We started with a 124-residue nanobody seated against the strands and loops of its target, a BrnT family toxin.

The target: MKREILIEWDRKSSDHIYRHNISEKEVENVVNGRILIRNTSRKEEKLKEVIGESYERILFIVLKLYGNRYKVITARDATRAEKRLYMKRGK

The starting design: QVQLVESGGGLVQPGGSLRLSCAASGFTFDDYNMNWVRQPPGKGLEWVSGIIDDGVIKTYADSVEGRFTIIRDNDKKMVYLQMTSLKTEDTAVYYCAREREPGPWSFGEDVVVEGQGTQVTVSS

Predicted starting complex, target first:
């Protein structure tokens, strides 16, 4: 399975995820692999929530659409419940 | 009420190109991830490609990667499959499909075929 996805990085988003011990490469690995994704909203902004894996690390990522690209709003390790959901709907 | 109408199939030689179209009605098209699946002669359904509701994420089966492009137009409620470098193994009835039952989390291969499909035949 090949995925075409465009993430635009800027210093703020890169610095933000770095403080959570998450690299741009890990986020790129997640979004280019098998993911669970849903729509959500905050203060009427439409957002995507993503659960996926970089190697054996399962991440939860919030994306916002800007034109034809996503920007990362936040990223963190998935909760136990989110990991369970990911593994159940995986493969 | 849900209707997906595929078109654009035909007979082409190996190496040729075709563009398939899918017209959608009877559901909130913009909220659904859309897919193409195909059924080769005498075989089961094979997933081909998918596109997320906003069009930014596209996925392809390894067998078509680099040759096929999925596109959606939410204003016109259309999905397309641009096919190039066609091979005899691409011969199939092609269907567009939406996810079977969108839950709170979606994007996968569990899709519903609702149309008649369009025949693509790649032959010398």
């Amino acid at each position: 399975m090949k995925r075409e996805i465009l993430i635009e990085w800027d210093r703020k988003s890169s610095d933000h995820i770095y403080r959570h011990n998450i690299s741009e490469k890990e986020v790129e690995n997640v979004v280019n692999g098998r993911i669970l994704i849903r729509n959500t909203s905050r203060k009427e902004e439409k957002l995507k929530e993503v659960i996926g894996e970089s190697y054996e690390r399962i991440l939860f990522i919030v994306l916002k659409l800007y034109g034809n690209r996503y920007k990362v709003i936040t990223a963190r390790d998935a909760t136990r419940a989110e990991k369970r959901l990911y593994m159940k709907r995986g493969k | 009420q849900v209707q997906l109408v595929e078109s654009g199939g035909g007979l082409v030689q190996p190496g040729g190109s075709l563009r398939l179209s899918c017209a959608a009605s009877g559901f909130t098209f913009d909220d659904y991830n859309m897919n193409w699946v195909r059924q080769p002669p005498g075989k089961g359904l094979e997933w081909v490609s998918g596109i997320i509701d906003d069009g930014v994420i596209k996925t392809y089966a390894d067998s078509v990667e680099g040759r096929f492009t999925i596109i959606r137009d939410n204003d016109k409620k259309m999905v397309y499959l641009q096919m190039t470098s066609l091979k005899t193994e691409d011969t199939a009835v092609y269907y567009c499909a939406r996810e079977r039952e969108p839950g709170p989390w979606s994007f996968g291969e569990d899709v519903v075929v609702e149309g008649q499909g369009t025949q693509v035949t790649v032959s010398s």

Every structure and binding effect here was computed, and none was measured. Numbering runs sequentially along each chain, not by an antibody scheme.

The binder's Lys58 and Tyr60 formed backbone hydrogen bonds with the target's Glu4 and Lys2. Binder Asp53 and Asp54 both made salt bridges to target Lys48, while the binder's long third loop laid Trp105, Ser106 and Phe107 around target Ile37.

## Step 1: Position 109

Glu109Pro weakened predicted binding. The binder's glutamate had only grazed target Met1, and the variant could not be placed reliably. So faint a contact explains little, though proline may have restricted the loop's backbone. We kept the starting design.

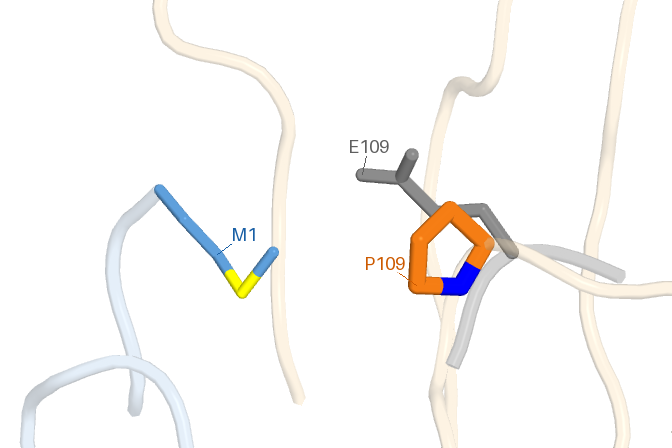
Glu109Pro near target Met1, with the old side chain gray, the new one orange and the target's residues blue. These views use one predicted model apiece and draw its polar contacts as dashes; the text goes by what most predictions agree on, which may be fewer bonds.

## Step 2: Position 57

Relative to the starting design, Ile57Trp made the modelled interaction stronger. Isoleucine had rested against target Arg3, Ile5 and Tyr70. Tryptophan kept those partners and also reached Val31, Ile35, Ile37, Val50 and Leu63. Covering that hydrophobic patch probably outweighed the packing lost at binder Ile52 and Tyr60. The swap was carried forward.

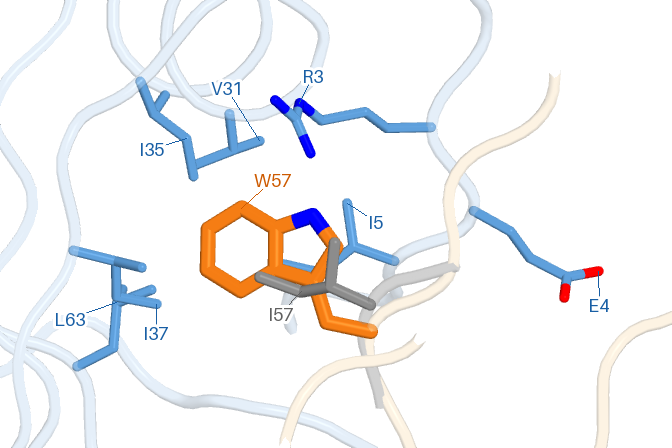
Ile57Trp among target Arg3, Ile5, Val31, Ile35, Ile37 and Leu63.

## Step 3: Position 53

With Asp53Thr, the binder was predicted to bind far worse than the best design so far. Aspartate had hydrogen-bonded to target Asn39 and paired with the positive charge of Lys48. Threonine, being neutral, cannot form that salt bridge, which may be why no dependable pose emerged. Asp53 stayed.

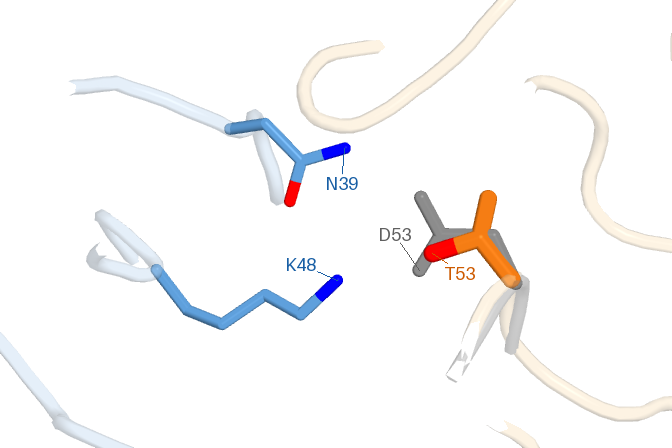
Asp53Thr, laid onto the earlier design's pose, beside target Asn39 and Lys48.

## Step 4: Positions 54 and 59

Computed affinity following Asp54Ile + Thr59Leu decreased from the best design so far. Binder Asp54 had made a salt bridge to target Lys48, hydrogen-bonded to Tyr70 and touched Leu65. Binder Thr59 had lain against target Met1 and Arg3. The variant's placement was uncertain. Hydrocarbon side chains plausibly suited these largely polar partners poorly, but neither swap was tested alone. Both were dropped.

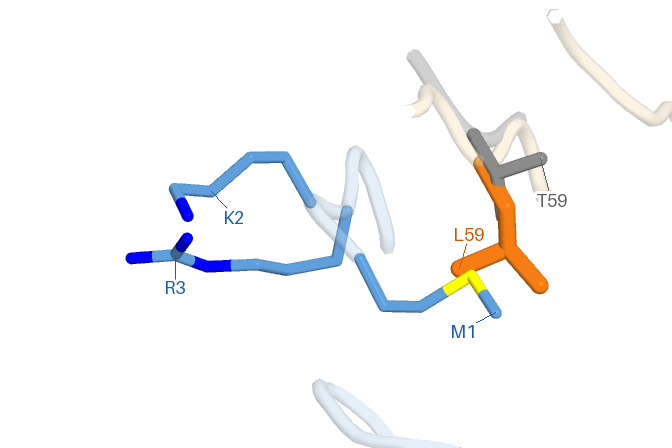
Thr59Leu beside target Met1, Lys2 and Arg3.

## Step 5: Positions 58, 106 and 109

Lys58Thr + Ser106Thr + Glu109Asp greatly weakened predicted binding and left no trustworthy pose. Binder Lys58 and Ser106 had bonded backbone to backbone with target Glu4 and Ile37, and binder Glu109 had leaned on target Met1. Threonine can make the same backbone bonds, so the contacts offer no clear explanation. We kept none of these swaps.

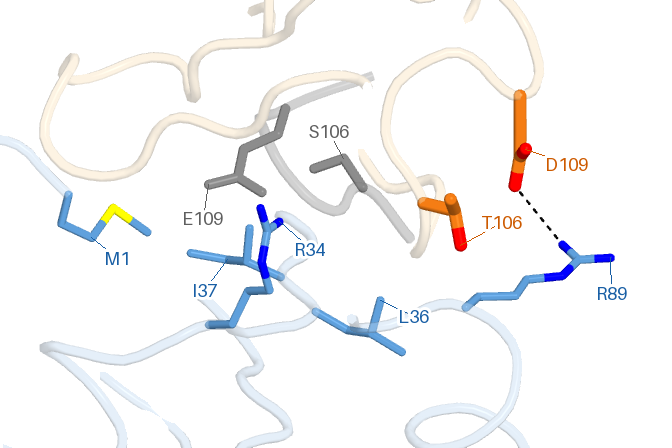
Ser106Thr + Glu109Asp with target Met1, Arg34, Leu36, Ile37 and Arg89.

## Step 6: Positions 33 and 57

Relative to the best design so far, Asn33Gly + Trp57Ile made the modelled interaction stronger. Binder position 57 returned to its smaller footprint on target Arg3, Ile5 and Tyr70, while position 33 had no lasting target contact before or after. Elsewhere, binder Pro104 gained target Ile37, and binder Trp105 let go of target Leu36 and Arg38.

The design we carried forward differed from the start only by Asn33Gly. Its benefit was presumably indirect, perhaps giving neighbouring loops room to settle.

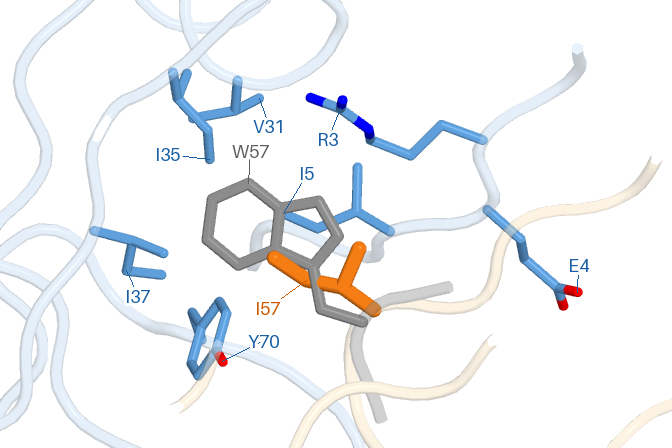
Trp57Ile among target Arg3, Ile5, Val31, Ile35, Ile37 and Tyr70.

## Step 7: Positions 52, 105 and 109

With Ile52Val + Trp105Tyr + Glu109Pro, the binder was expected to bind far worse. Binder Ile52 had only brushed the target, Trp105 had pressed on target Arg3 and Ile37, and binder Glu109 had no steady partner. No convincing pose remained. Proline at 109 was a suspect, given the first step, but it was not isolated here. All three were set aside.

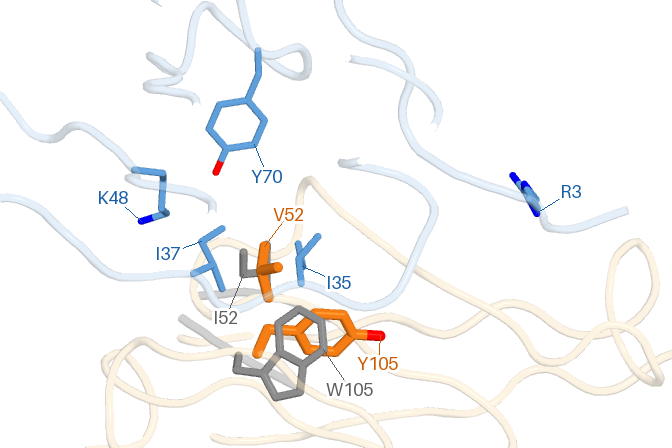
Trp105Tyr + Ile52Val with target Arg3, Ile35, Ile37, Lys48 and Tyr70.

## Step 8: Positions 52, 104 and 105

Predicted affinity following Ile52Val + Pro104Val + Trp105Tyr increased greatly over the best design so far. Binder Val52 now sat against target Lys48. Binder Pro104 had covered target Ile37, Arg38, Asn39 and Lys48, whereas valine only skimmed the surface. Binder Tyr105, however, formed a backbone hydrogen bond with target Ile37 and a further hydrogen bond to Asn39, nestling against both.

Removing proline may have let the loop align with the target's strand. The previous step shared two of these swaps, so their value apparently depended on what stood at 104, 109 or both. All three were carried forward.

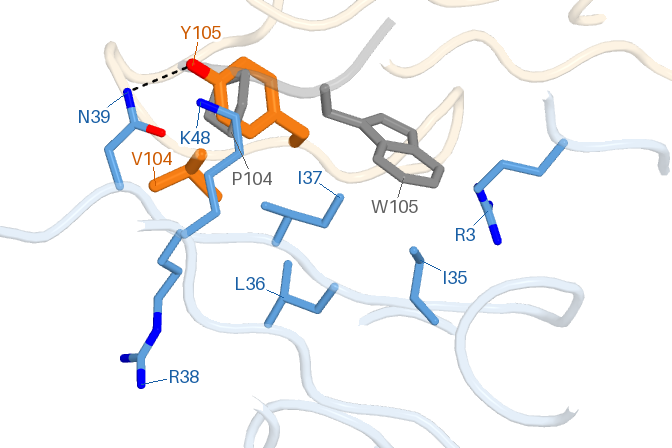
Trp105Tyr + Pro104Val with target Leu36, Ile37, Arg38, Asn39 and Lys48.

## Step 9: Positions 57, 104 and 107

Ile57Val + Val104Gly + Phe107Tyr sharply weakened computed binding, and the complex could not be modelled with confidence. Binder Ile57 had contacted target Arg3, Ile5 and Tyr70, and binder Phe107 had covered target Ile35 and Ile37. Reduced packing at 57, a floppier loop at 104 or a hydroxyl near hydrophobic residues could each have contributed. None was kept.

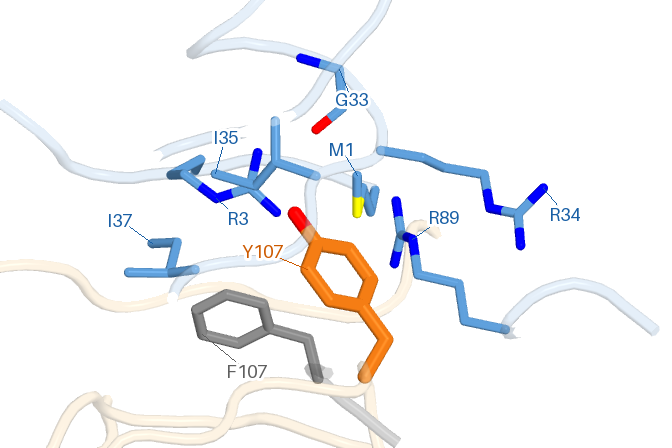
Phe107Tyr, laid onto the earlier design's pose, near target Arg34, Ile35 and Ile37.

## Step 10: Position 53

Relative to the best design so far, Asp53Gly made the predicted interaction far weaker. Glycine lost the bonds to target Asn39 and Lys48. Its neighbours suffered too: binder Val52 left target Lys48, and binder Asp54 left target Leu65 and Tyr70. Together with the threonine result, this suggested that Asp53 anchored its whole loop. We retained it.

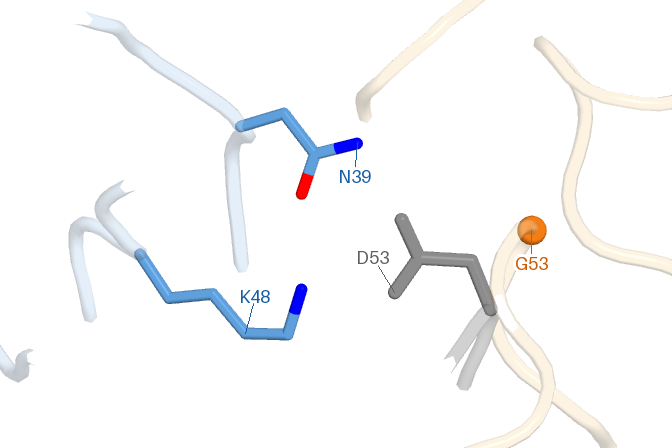
Asp53Gly beside target Asn39 and Lys48.

## Step 11: Positions 52, 58 and 109

With Val52Tyr + Lys58Asn + Glu109Gln, the binder was predicted to bind far worse, with no reliable placement. Tyrosine may have crowded target Lys48, where valine had fitted. Asparagine may have disturbed the pairing with target Glu4, and neutral glutamine could not keep the salt bridge that binder Glu109 by then made with target Arg34. These effects could not be separated, and the set was discarded.

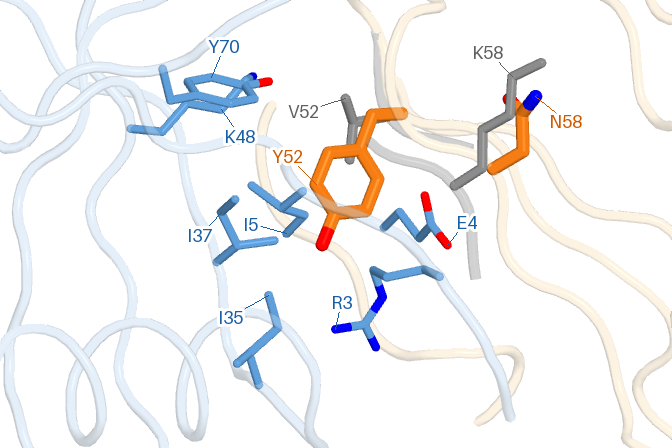
Val52Tyr + Lys58Asn with target Glu4, Ile37, Lys48 and Tyr70.

## Step 12: Positions 52, 104 and 105

Modelled affinity following Val52Ile + Val104Trp + Tyr105Trp fell far below that of the best design so far. Binder Val52 had touched target Lys48, and binder Tyr105 had bonded to target Ile37 and Asn39. The variant found no secure pose. It amounted to the step 6 design with tryptophan for proline at 104, suggesting that so large a residue fitted poorly there. We kept none of it.

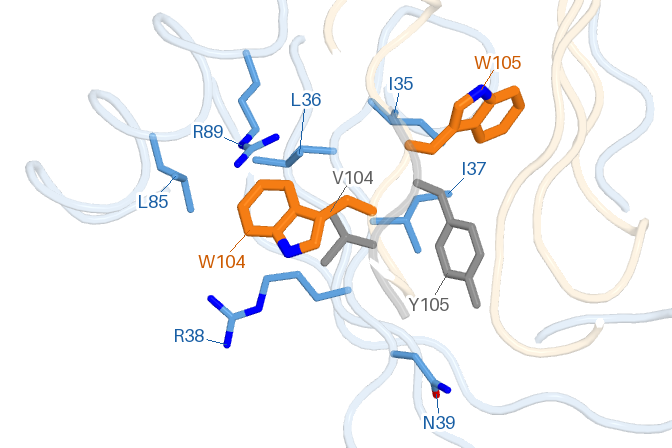
Tyr105Trp + Val104Trp near target Leu36, Ile37, Arg38 and Asn39.

## Step 13: Positions 107 and 109

Phe107Gln + Glu109Pro greatly weakened predicted binding. Glutamine exchanged the ring's packing on target Ile35 and Ile37 for hydrogen bonds with Gly33 and Arg34. Proline gave up the salt bridge to target Arg34 and scarcely reached Lys91. The new polar contacts apparently could not repay those losses, and both swaps were dropped.

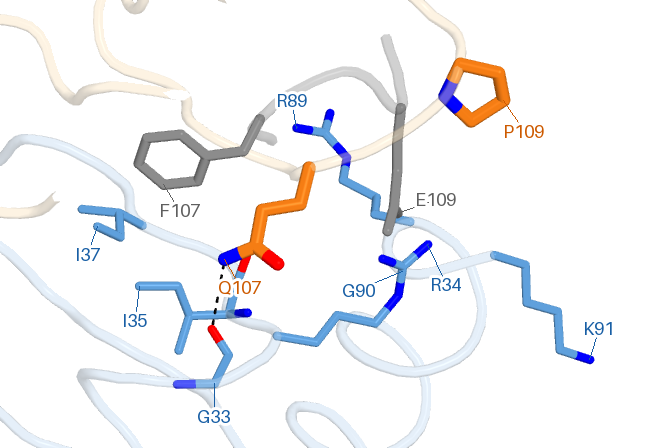
Phe107Gln + Glu109Pro with target Gly33, Arg34, Ile35, Ile37 and Lys91.

## Step 14: Positions 52, 103 and 105

Against the best design so far, Val52Ser + Gly103Ser + Tyr105Val made the computed interaction far weaker and left the pose unresolved. Binder Gly103 and Tyr105 had paired with the backbone of target Asn39 and Ile37. Serine may have resisted a conformation open to glycine, while the swaps at 52 and 105 offered less packing surface. No single cause could be assigned, and all three were dropped.

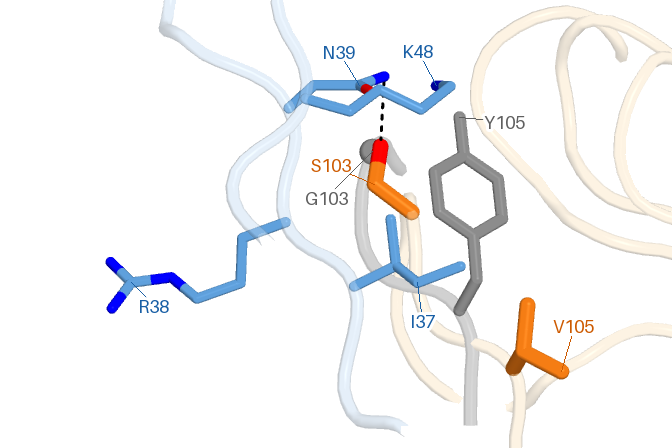
Tyr105Val + Gly103Ser beside target Ile37, Arg38, Asn39 and Lys48.

## Step 15: Positions 59, 106 and 109

With Thr59Gln + Ser106Trp + Glu109Tyr, the binder was expected to bind worse. Its position 59 moved from target Met1 and Arg3 to Val31 and Ile35. Tryptophan reached target Leu36, Leu85 and Arg89, where serine had only grazed Leu36, and tyrosine replaced the salt bridge to target Arg34 with a hydrogen bond. Meanwhile, binder Tyr60 lost its backbone bond to target Lys2. The new packing seemingly came at the expense of the hold on the target's N-terminus, and we did not keep these swaps.

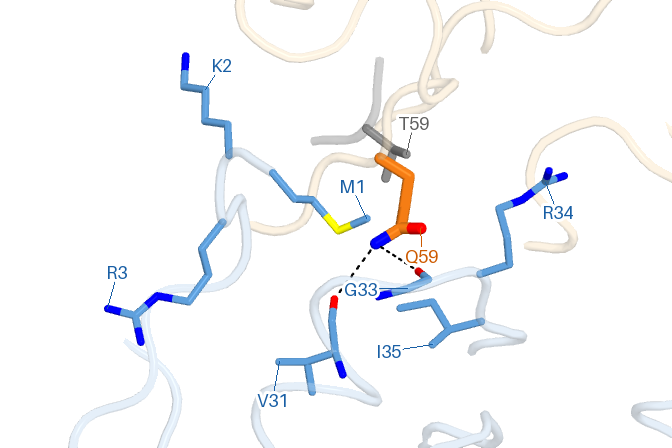
Thr59Gln with target Met1, Lys2, Arg3, Val31 and Ile35.

## Step 16: Position 107

Predicted affinity following Phe107Ser decreased steeply from the best design so far. Serine touched target Arg34 and hydrogen-bonded to the backbone of Ile35, but the ring's packing on Ile35 and Ile37 was gone. The binder shifted, parting its Ile57 from target Arg3 and Ile5 and breaking its Lys58 backbone bond to target Glu4. The ring had probably helped hold the whole arrangement in place, and Phe107 stayed.

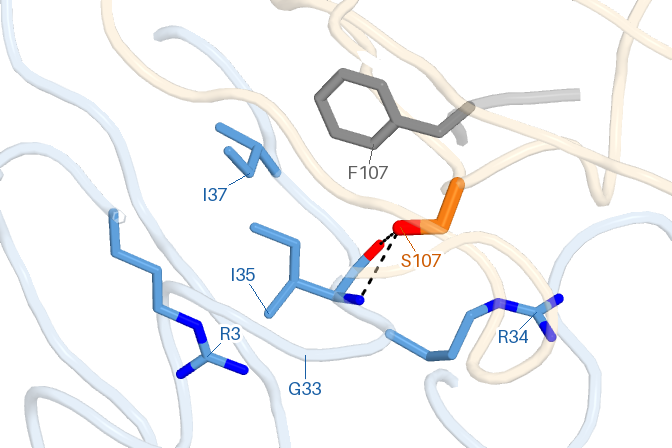
Phe107Ser near target Arg3, Arg34, Ile35 and Ile37.

## What this target wants

The best design overall came from step 8. It carried Asn33Gly + Ile52Val + Pro104Val + Trp105Tyr and was predicted to bind far better than the start, with a confidently modelled interface.

Its sequence: QVQLVESGGGLVQPGGSLRLSCAASGFTFDDYGMNWVRQPPGKGLEWVSGIVDDGVIKTYADSVEGRFTIIRDNDKKMVYLQMTSLKTEDTAVYYCAREREPGVYSFGEDVVVEGQGTQVTVSS

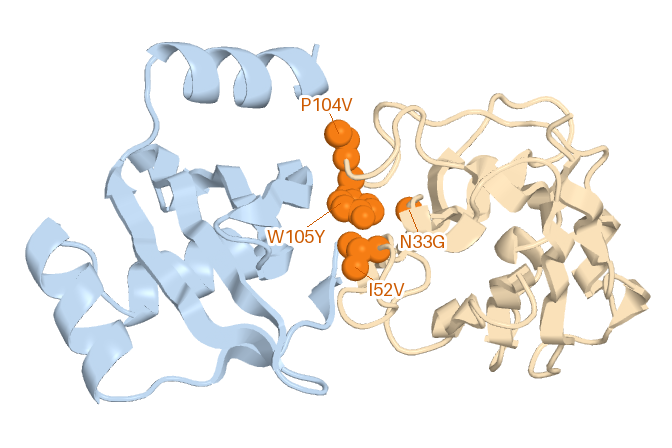
The whole final complex, with the target pale blue, the binder pale orange and the side chains that differ from the start as orange spheres.

The predictions favored acidic side chains at binder positions 53 and 54, facing target Lys48, with the clearest evidence for Asp53. Along target Ile35 to Asn39, they favored backbone pairing through binder Gly103 and Tyr105, introduced or retained alongside valines at 52 and 104, and a hydrophobic ring at 107. Binder Glu109 supplied a negative charge for target Arg34. At the target's N-terminus, they favored backbone bonds from binder positions 58 and 60, beside a hydrophobic residue at 57, where both isoleucine and tryptophan served. Glycine at binder position 33 seemed to help indirectly.

They argued against threonine or glycine at 53, polar replacements for Phe107, proline at 109 and, more tentatively, tryptophan at 104 or extra bulk that costs the existing backbone pairing.